An arginine with a lysine beside it forms a positive patch on a strand of the target, a cupredoxin domain-containing protein from Silvimonas. The binder is an antibody Fv whose two chains meet over that arginine. No design here has been made or assayed; every structure and outcome is computed.

Target sequence: MRKHLLALALASAALTATAWAEEPYEIKIEFKDGKASPTELVVPTGKKIRVVVSNTGSQAVEFESTQLRKEKVLGPGVTSSVILAPLSAGEYTWFDDFHQTTAKGKIIAK

Starting design: VH: QVQLQQPGTDLVKPGASVKLSCKASGYNVLIRAIHWVKQRPGQGLEWIGNILPLNGDTNQNEKFKNKATLTVDKSSSTAYMHLSSLTSEDSAVYYCAIGLPRILYWGQGTTLTVSS VL: DIVMTQSQKFMSTSVGDRVSVTCKASQNIDDYVAWYQQKPGQSPKALIYSASNRYSGVPDRFTGSGSGTDFTLTISDVQSEDLTEYFCEQSFSPKATFGGGTKLEIK

Co-folded model of the target and the binder:
Amino acid sequence: MRKHLLALALASAALTATAWAEEPYEIKIEFKDGKASPTELVVPTGKKIRVVVSNTGSQAVEFESTQLRKEKVLGPGVTSSVILAPLSAGEYTWFDDFHQTTAKGKIIAK
Amino acid sequence: QVQLQQPGTDLVKPGASVKLSCKASGYNVLIRAIHWVKQRPGQGLEWIGNILPLNGDTNQNEKFKNKATLTVDKSSSTAYMHLSSLTSEDSAVYYCAIGLPRILYWGQGTTLTVSS
Amino acid sequence: DIVMTQSQKFMSTSVGDRVSVTCKASQNIDDYVAWYQQKPGQSPKALIYSASNRYSGVPDRFTGSGSGTDFTLTISDVQSEDLTEYFCEQSFSPKATFGGGTKLEIK
């Protein structure tokens, strides 16, 4: 079974190469009972972005951005993610649709 | 519900400028992006850009950066698109639309005719 | 830019038929596709969002399917009012792009 170890090593090298090619830039937003944290997040332009959204409160949350064309409903205790296409430089507003005035912020692409 | 109101027609001469309006009314219209889309007769839809009424931030198609300027009057919830240096290529229907967020809700469009 | 291609500009059908309109994206856009109906002289009307969800008030004979790059709008039991034009749209990017449209005509 020495040839299986060589095949696994080659498969591992291929997997590591693909992992390096398209890793999204990751940011995290926590929503809790009408609050969001952090409210400002900086991301690079030209890369895919993974926005990890968590609801750590007891009420439903809806992550929403009309500039980014995104929405995601989160029940209590749920964590999910939203993938963004590469962004041009600028600011992109987001909010919790159920707490629009208190749970809001922006993603800053530069 | 959300409503968008646009003037039906406008007739202008080559070389002039025009300011097209889009009045938004309804729930939460200030926090929703207003999009502008061009449609020439018998042709497809072409995205010009959008503006967020809350803060005036814009995203714009590079093709239109020297043709169209997007502004908003927050107090009246009215978006404006200023088109400069008009030619016959600018004759089209211009729609405004509200992003919800994964679909567009369209105004009735303004037919712009550029003719001597 | 993300290119949305509707390969057939015209399709012939009859009232009562089942017809499928296709749309191809130049890259993976997950389910960020909307479909619109546009009658002559009117603005586009929303039909489908998120590839498969009907917009409010849309008859159930309109169904959307697909993900990734290949998307389909299917009209079952075609009605005479359905003989008009259909566009797909991608909303994966802030810069919206549209398919070139497919016009359904009577056979």

Binder residues carry H: for the heavy chain or L: for the light chain, and are numbered sequentially along each, not by an antibody scheme. Unprefixed residues, such as that pair, Arg69 and Lys70, belong to the target.

## Round 1: A ring in CDR-H3

H:Leu104 rests against Arg69. What happens when H:Leu104Phe puts a ring there?

Predicted binding is far weaker, and the variant cannot be placed reliably on the target. A rigid ring may be too bulky for the space beside the arginine.

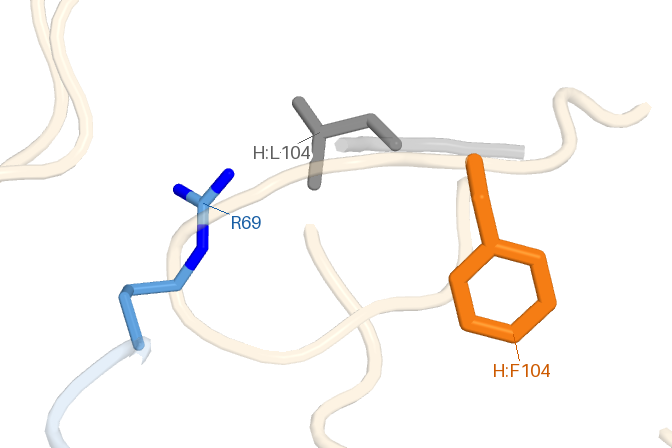
H:Leu104Phe is overlaid on the earlier pose beside Arg69, with the old side chain gray, the new one orange and target residues blue. Throughout, dashed lines are the polar contacts of just the one model drawn; only those that persist from model to model count as bonds in the text.

## Round 2: Two heavy-chain loops

H:Arg32 forms a salt bridge with Glu64 and touches Thr66, while H:Leu52 lies against Gln67 and Thr93. How does H:Arg32Ser + H:Leu52Tyr fare?

It scores far below the running best, with no dependable binding position. Serine cannot keep the salt bridge and tyrosine may crowd its neighbours, so either edit could be responsible.

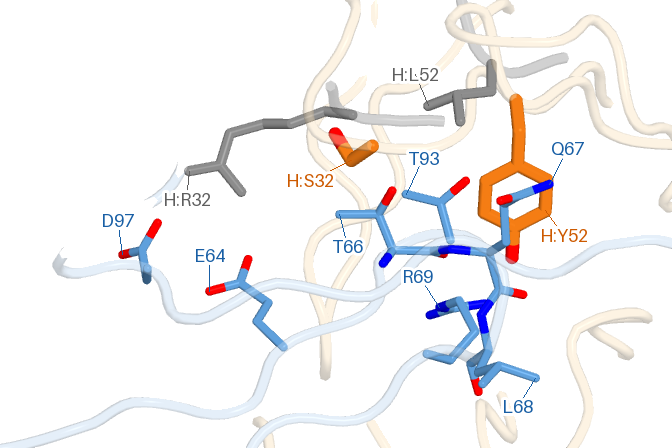
H:Arg32Ser + H:Leu52Tyr is overlaid on the earlier pose near Glu64, Thr66, Gln67 and Thr93.

## Round 3: A pair of lysines

H:Leu52 covers Gln67 and Thr93, and L:Tyr32 leans on Lys70. What should we expect from H:Leu52Lys + L:Tyr32Lys?

The pair is predicted to diminish binding sharply, and no convincing complex emerges. Both edits exchange a packing surface for a flexible, charged chain, and the light-chain lysine might also repel Lys70.

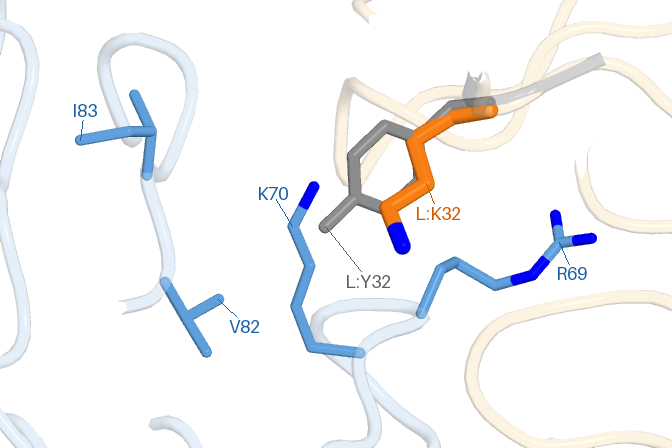
L:Tyr32Lys is overlaid on the earlier pose near Arg69, Lys70, Val82 and Ile83.

## Round 4: CDR-H1 and CDR-L3

H:Tyr27 grazes Gln100, and L:Pro94 sits against Leu87. Where does H:Tyr27Arg + L:Pro94Val take us?

This variant is predicted to bind better and becomes the running best. The arginine makes no lasting contact, while the valine meets Leu68 and Tyr92. A branched hydrocarbon suits those hydrophobic partners and is the likelier contributor, though neither edit is tried alone.

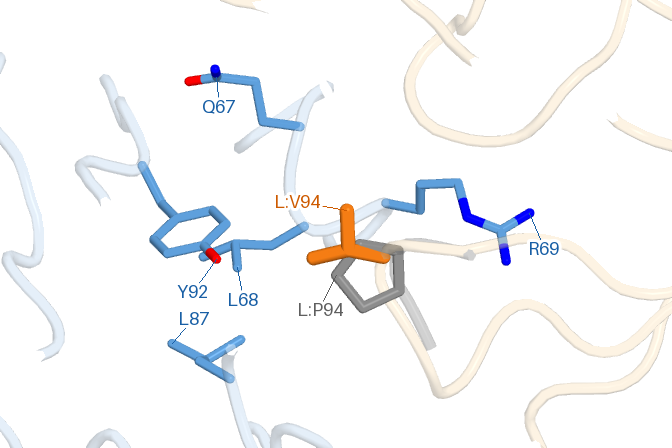
L:Pro94Val is shown with Leu68, Leu87 and Tyr92.

## Round 5: Proline and valine

H:Asp57 lies close to Glu91, which shares its negative charge, and L:Ala96 just brushes Arg69. What comes of H:Asp57Pro + L:Ala96Val?

Predicted binding is much weaker. The proline only skims Gln67 and Glu91, and the valine gets no closer a hold on Arg69. The charge conflict is gone, but proline may strain CDR-H2, or valine may crowd its surroundings.

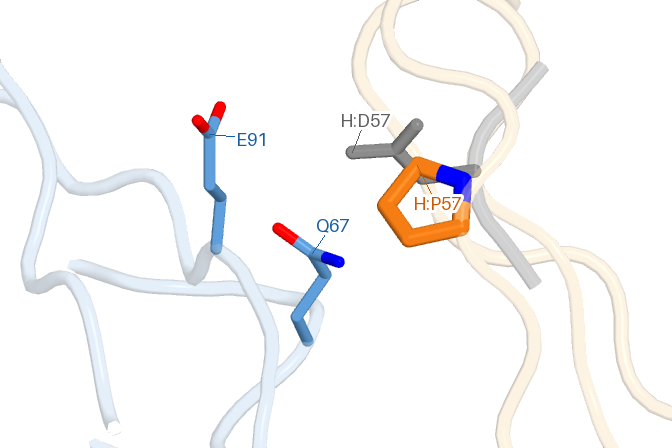
H:Asp57Pro is shown with Gln67 and Glu91.

## Round 6: Facing Glu91

The running best still has H:Asp57 opposite Glu91. What does H:Asp57Leu do by itself?

It is predicted to strengthen binding, and it is carried forward. The leucine settles against Glu91. It probably helps by removing repulsion while offering a nonpolar surface to the glutamate's carbon stem, without restricting the backbone as proline does.

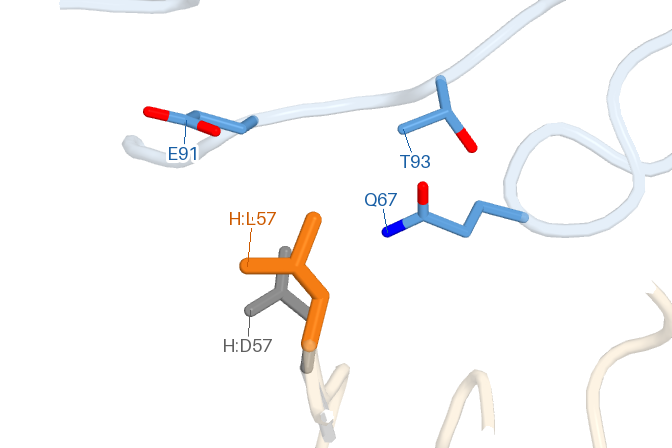
H:Asp57Leu is shown with Gln67, Glu91 and Thr93.

## Round 7: A charge in CDR-H3

H:Pro101 nestles among Glu64, Arg69, Lys70 and Glu71. With both kinds of charge nearby, how is H:Pro101Lys received?

It scores far below the running best. The binder adopts a different pose, in which the lysine contacts only Glu71, including a backbone hydrogen bond. A long, positive side chain probably fits poorly so close to Arg69 and Lys70.

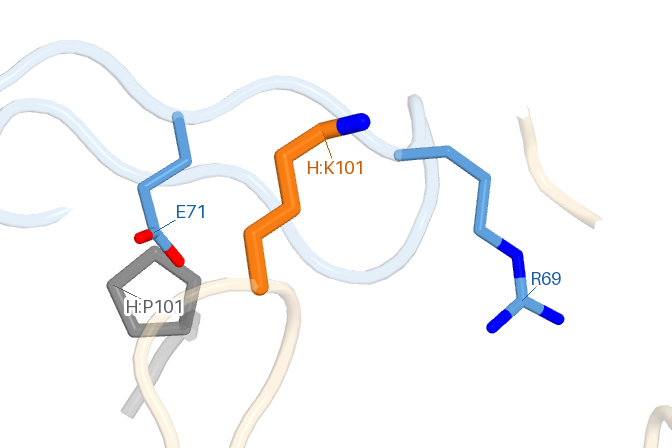
H:Pro101Lys is shown with Arg69 and Glu71, the old binder overlaid on the new pose.

## Round 8: Size in CDR-L3

L:Ala96 makes only glancing contact with Arg69. What follows from L:Ala96Leu?

The variant is predicted to bind much worse, and its placement becomes uncertain. Together with the valine of round 5, this suggests that there is little room here, however slight the alanine's contact looks.

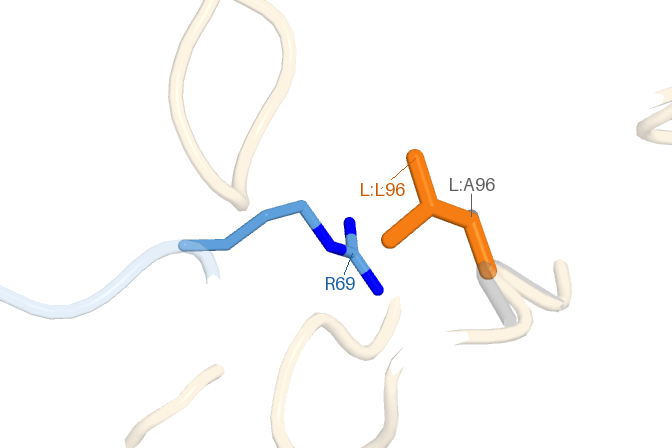
L:Ala96Leu is overlaid on the earlier pose beside Arg69.

## Round 9: Glycine and tyrosine

H:Pro101 touches Glu64 and the stretch from Arg69 to Glu71. L:Phe92 lies on Ile83 and Ala85 and has a backbone hydrogen bond with Lys70. What is the effect of H:Pro101Gly + L:Phe92Tyr?

Predicted binding is about the same, and the running best stays. Tyrosine keeps the phenylalanine's contacts, while glycine gives up the proline's packing and gains a backbone hydrogen bond with Glu64. Nearby, H:Arg102 exchanges a salt bridge with Glu71 for a hydrogen bond to its backbone. Gains and losses may cancel, and in this pairing proline is dispensable.

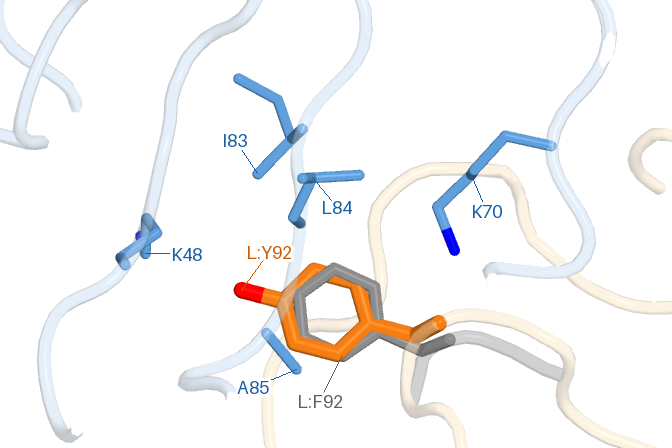
L:Phe92Tyr is shown with Lys70, Ile83 and Ala85.

## Round 10: Threonine and glutamate

H:Ile31 rests on Phe95, and L:Gln90 has a backbone hydrogen bond with Arg69. How does H:Ile31Thr + L:Gln90Glu compare?

Predicted binding falls steeply. The glutamate keeps the backbone bond but forms no salt bridge. The threonine leaves Phe95 and hardly reaches Thr66, and H:Ala33 loses its hold on Thr66 as well. Losing hydrophobic cover on Phe95 is a plausible cause, although the new charge may contribute.

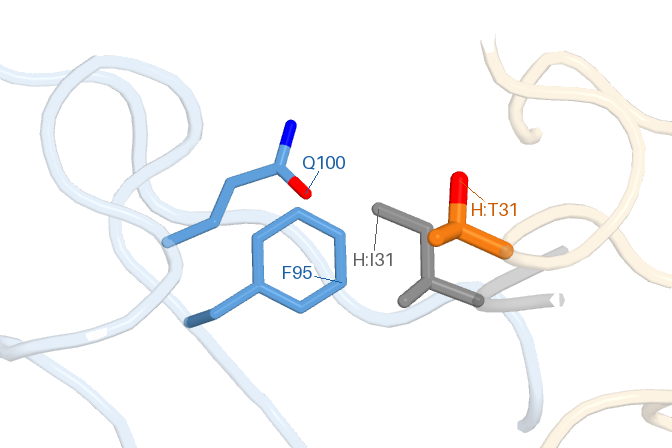
H:Ile31Thr is shown with Phe95 and Gln100.

## Round 11: CDR-L1 and CDR-L2

Neither L:Asp31 nor L:Tyr55 has a persistent contact with the target. What do we get from L:Asp31Asn + L:Tyr55Ala?

The pair is predicted to boost binding and joins the running best. Neither new residue engages the target either. Elsewhere, backbone hydrogen bonds form between H:Ile31 and Thr66 and between H:Pro101 and Arg69, and H:Leu104 meets Arg69 again. Others, from L:Gln90 and L:Ser91, disappear, as does a salt bridge between H:Arg32 and Asp97. The effect seems indirect, and the contacts do not reveal its cause.

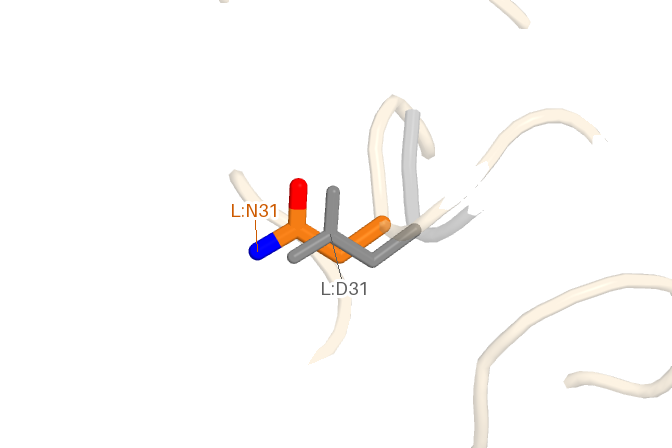
L:Asp31Asn is shown, with no target residue near enough to draw.

## Round 12: Serine and isoleucine

H:Leu57 lies against Glu91, and L:Glu89 forms a salt bridge with Arg69. What does H:Leu57Ser + L:Glu89Ile bring?

It scores well below the running best, a large drop. Serine merely grazes Gln67, isoleucine scarcely meets Arg69, and H:Pro101 loses its backbone bond to that arginine. Leaving Arg69 without its counter-charge is probably costly, but the leucine's packing vanishes at the same time.

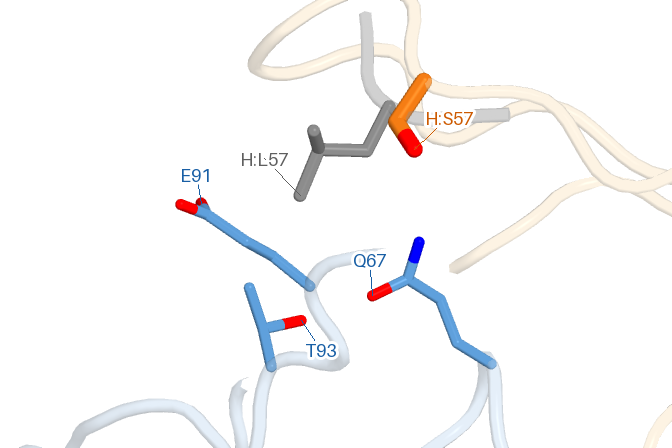
H:Leu57Ser is shown with Gln67, Glu91 and Thr93.

## Round 13: Over Ile83 and Ala85

L:Phe92 covers Ile83 and Ala85 while its backbone bonds with Lys70. How does L:Phe92Val perform?

It is predicted to weaken binding greatly. The backbone bond survives, but the contacts with Ile83 and Ala85 do not. Since tyrosine kept them in round 9, this patch appears to need the reach and breadth of a ring.

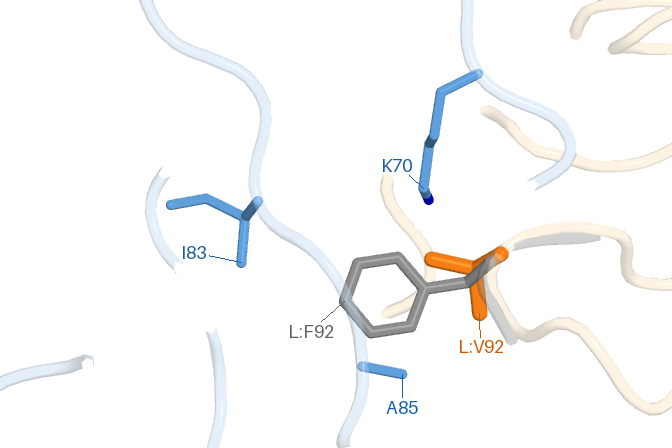
L:Phe92Val is shown with Lys70, Ile83 and Ala85.

## Round 14: CDR-H1 and CDR-L1

H:Ala33 touches Thr66 and has a backbone hydrogen bond with it, and L:Tyr32 flanks Lys70. What results from H:Ala33Pro + L:Tyr32Phe?

Predicted binding is far weaker. Phenylalanine still lies along Lys70, and proline touches Thr66 and Gln67, but the hydrogen bond is gone. Proline has no backbone NH to donate, which makes it the likelier cause, though a role for the tyrosine's hydroxyl cannot be excluded.

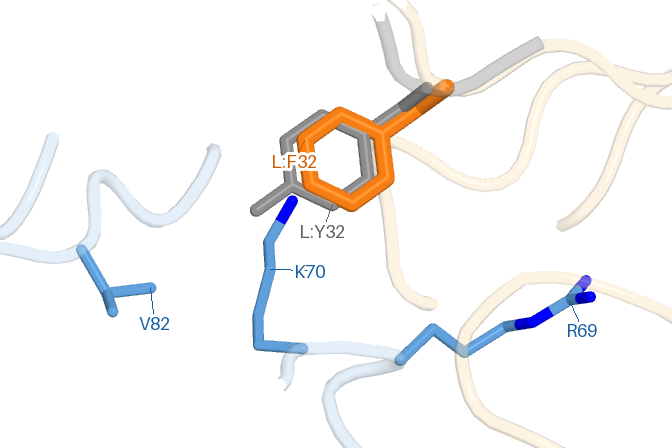
L:Tyr32Phe is shown with Arg69, Lys70 and Val82.

## Round 15: An acid in CDR-L3

L:Ser93 lightly touches Arg69 and Ala85. What difference does L:Ser93Asp make?

The variant scores about level with the running best and is not kept. The aspartate rests against Ala85 without pairing with Arg69, so its charge seems to find no use.

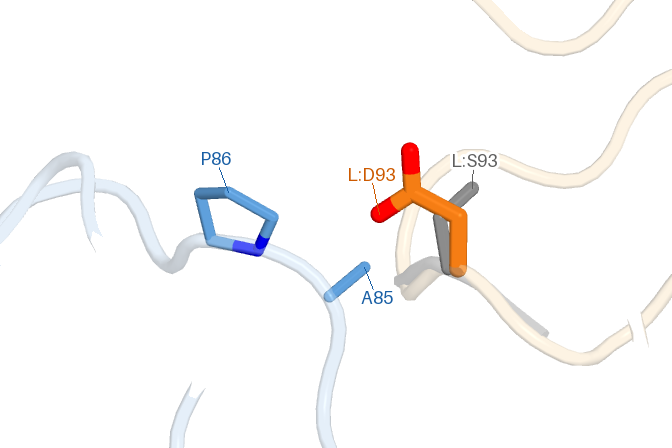
L:Ser93Asp is shown with Ala85 and Pro86.

## Round 16: Valine in CDR-H3

H:Leu104 lies against Arg69 in the running best. What about H:Leu104Val?

This design is predicted to bind worse, though less drastically than the phenylalanine variant did against its own parent. Valine has no sustained contact with the target. Leucine seems to be the right length, reaching the arginine without the bulk of a ring.

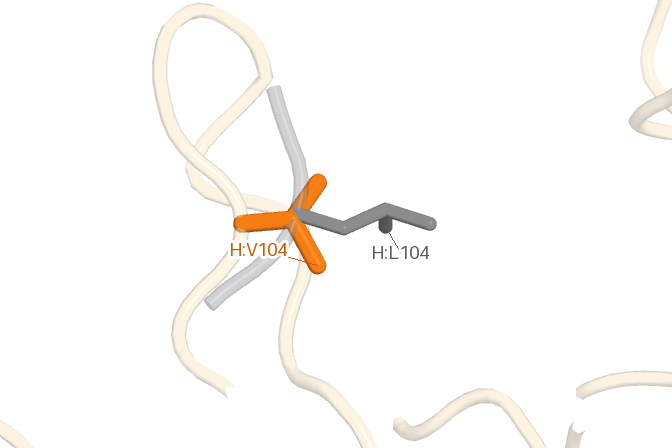
H:Leu104Val is shown with the old binder overlaid on the new pose and no target residue near enough to draw.

## Round 17: Rings in CDR-H2

H:Leu57 contacts Glu91, and H:Asn59 only brushes Gln67 and Tyr92. Where does H:Leu57Phe + H:Asn59Tyr land?

Predicted binding is essentially unchanged, so the running best stands. Phenylalanine keeps the Glu91 contact and adds a backbone hydrogen bond with Gln67. Tyrosine lies against Gln67 and Tyr92 and bonds to the backbone of Glu91. This region evidently has room for rings, but the contacts do not explain why the additions bring no gain.

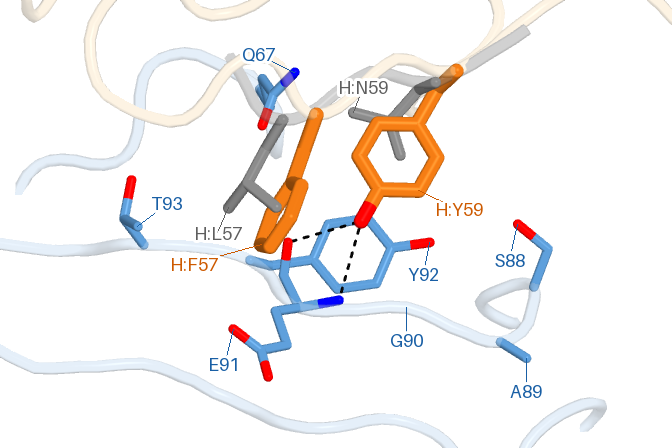
H:Leu57Phe + H:Asn59Tyr is shown with Gln67, Glu91, Tyr92 and Thr93.

## Round 18: Tyrosine and proline

H:Arg32 now only skims Glu64 and Thr66, and L:Val94 sits against Leu68. What happens with H:Arg32Tyr + L:Val94Pro?

The pair is predicted to diminish binding severely, leaving no trustworthy pose. Proline undoes an edit from round 4, yet the starting design found a pose with it. Suspicion therefore also falls on replacing H:Arg32, as in round 2, although that change is never isolated.

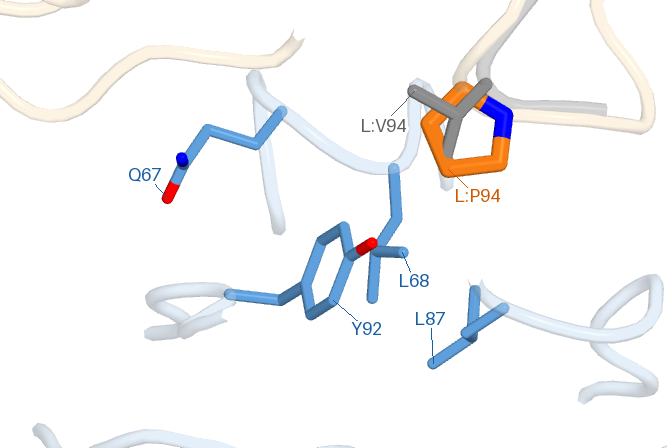
L:Val94Pro is shown with Gln67, Leu68, Leu87 and Tyr92.

## What the predictions favor

The best design overall comes from round 11 and carries H:Tyr27Arg + H:Asp57Leu + L:Asp31Asn + L:Tyr55Ala + L:Pro94Val. It is predicted to bind far better than the start, and its interface is modelled with confidence.

Final design: VH: QVQLQQPGTDLVKPGASVKLSCKASGRNVLIRAIHWVKQRPGQGLEWIGNILPLNGLTNQNEKFKNKATLTVDKSSSTAYMHLSSLTSEDSAVYYCAIGLPRILYWGQGTTLTVSS VL: DIVMTQSQKFMSTSVGDRVSVTCKASQNIDNYVAWYQQKPGQSPKALIYSASNRASGVPDRFTGSGSGTDFTLTISDVQSEDLTEYFCEQSFSVKATFGGGTKLEIK

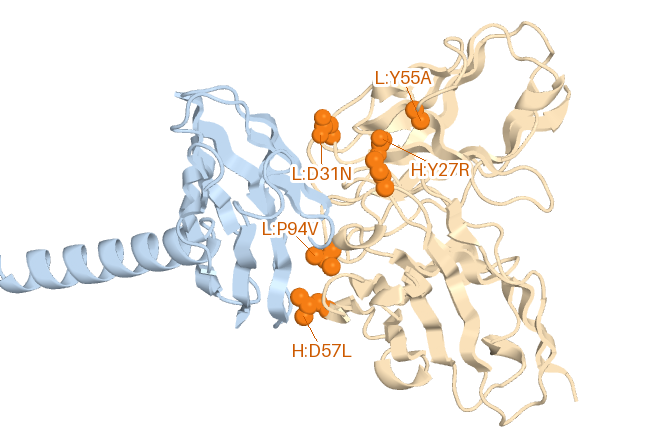
The final complex is shown with the target pale blue, the binder pale orange and the side chains that differ from the start as orange spheres.

The predictions favor a close-fitting enclosure for Arg69: an acid at L:89, leucine at H:104, and compact residues at H:101 and L:96, with L:Ser91 alongside. Next door, L:Tyr32 flanks Lys70, and L:92 needs an aromatic ring to span Ile83 and Ala85.

Around this center, they favor hydrophobic side chains: H:Ile31 on Phe95, H:Leu52 on Gln67 and Thr93, L:Val94 on Leu68, and leucine or perhaps phenylalanine at H:57 against Glu91. Thr66 is held by backbone hydrogen bonds from H:Ile31 and H:Ala33, and H:Arg32 seems worth keeping. Of these positions, only H:57 was edited alone, so the advice for the others is less certain.

They disfavor an acid facing Glu91, lysine at H:101, extra bulk at H:104 or L:96, shortening H:104 or L:92, and probably proline at H:33.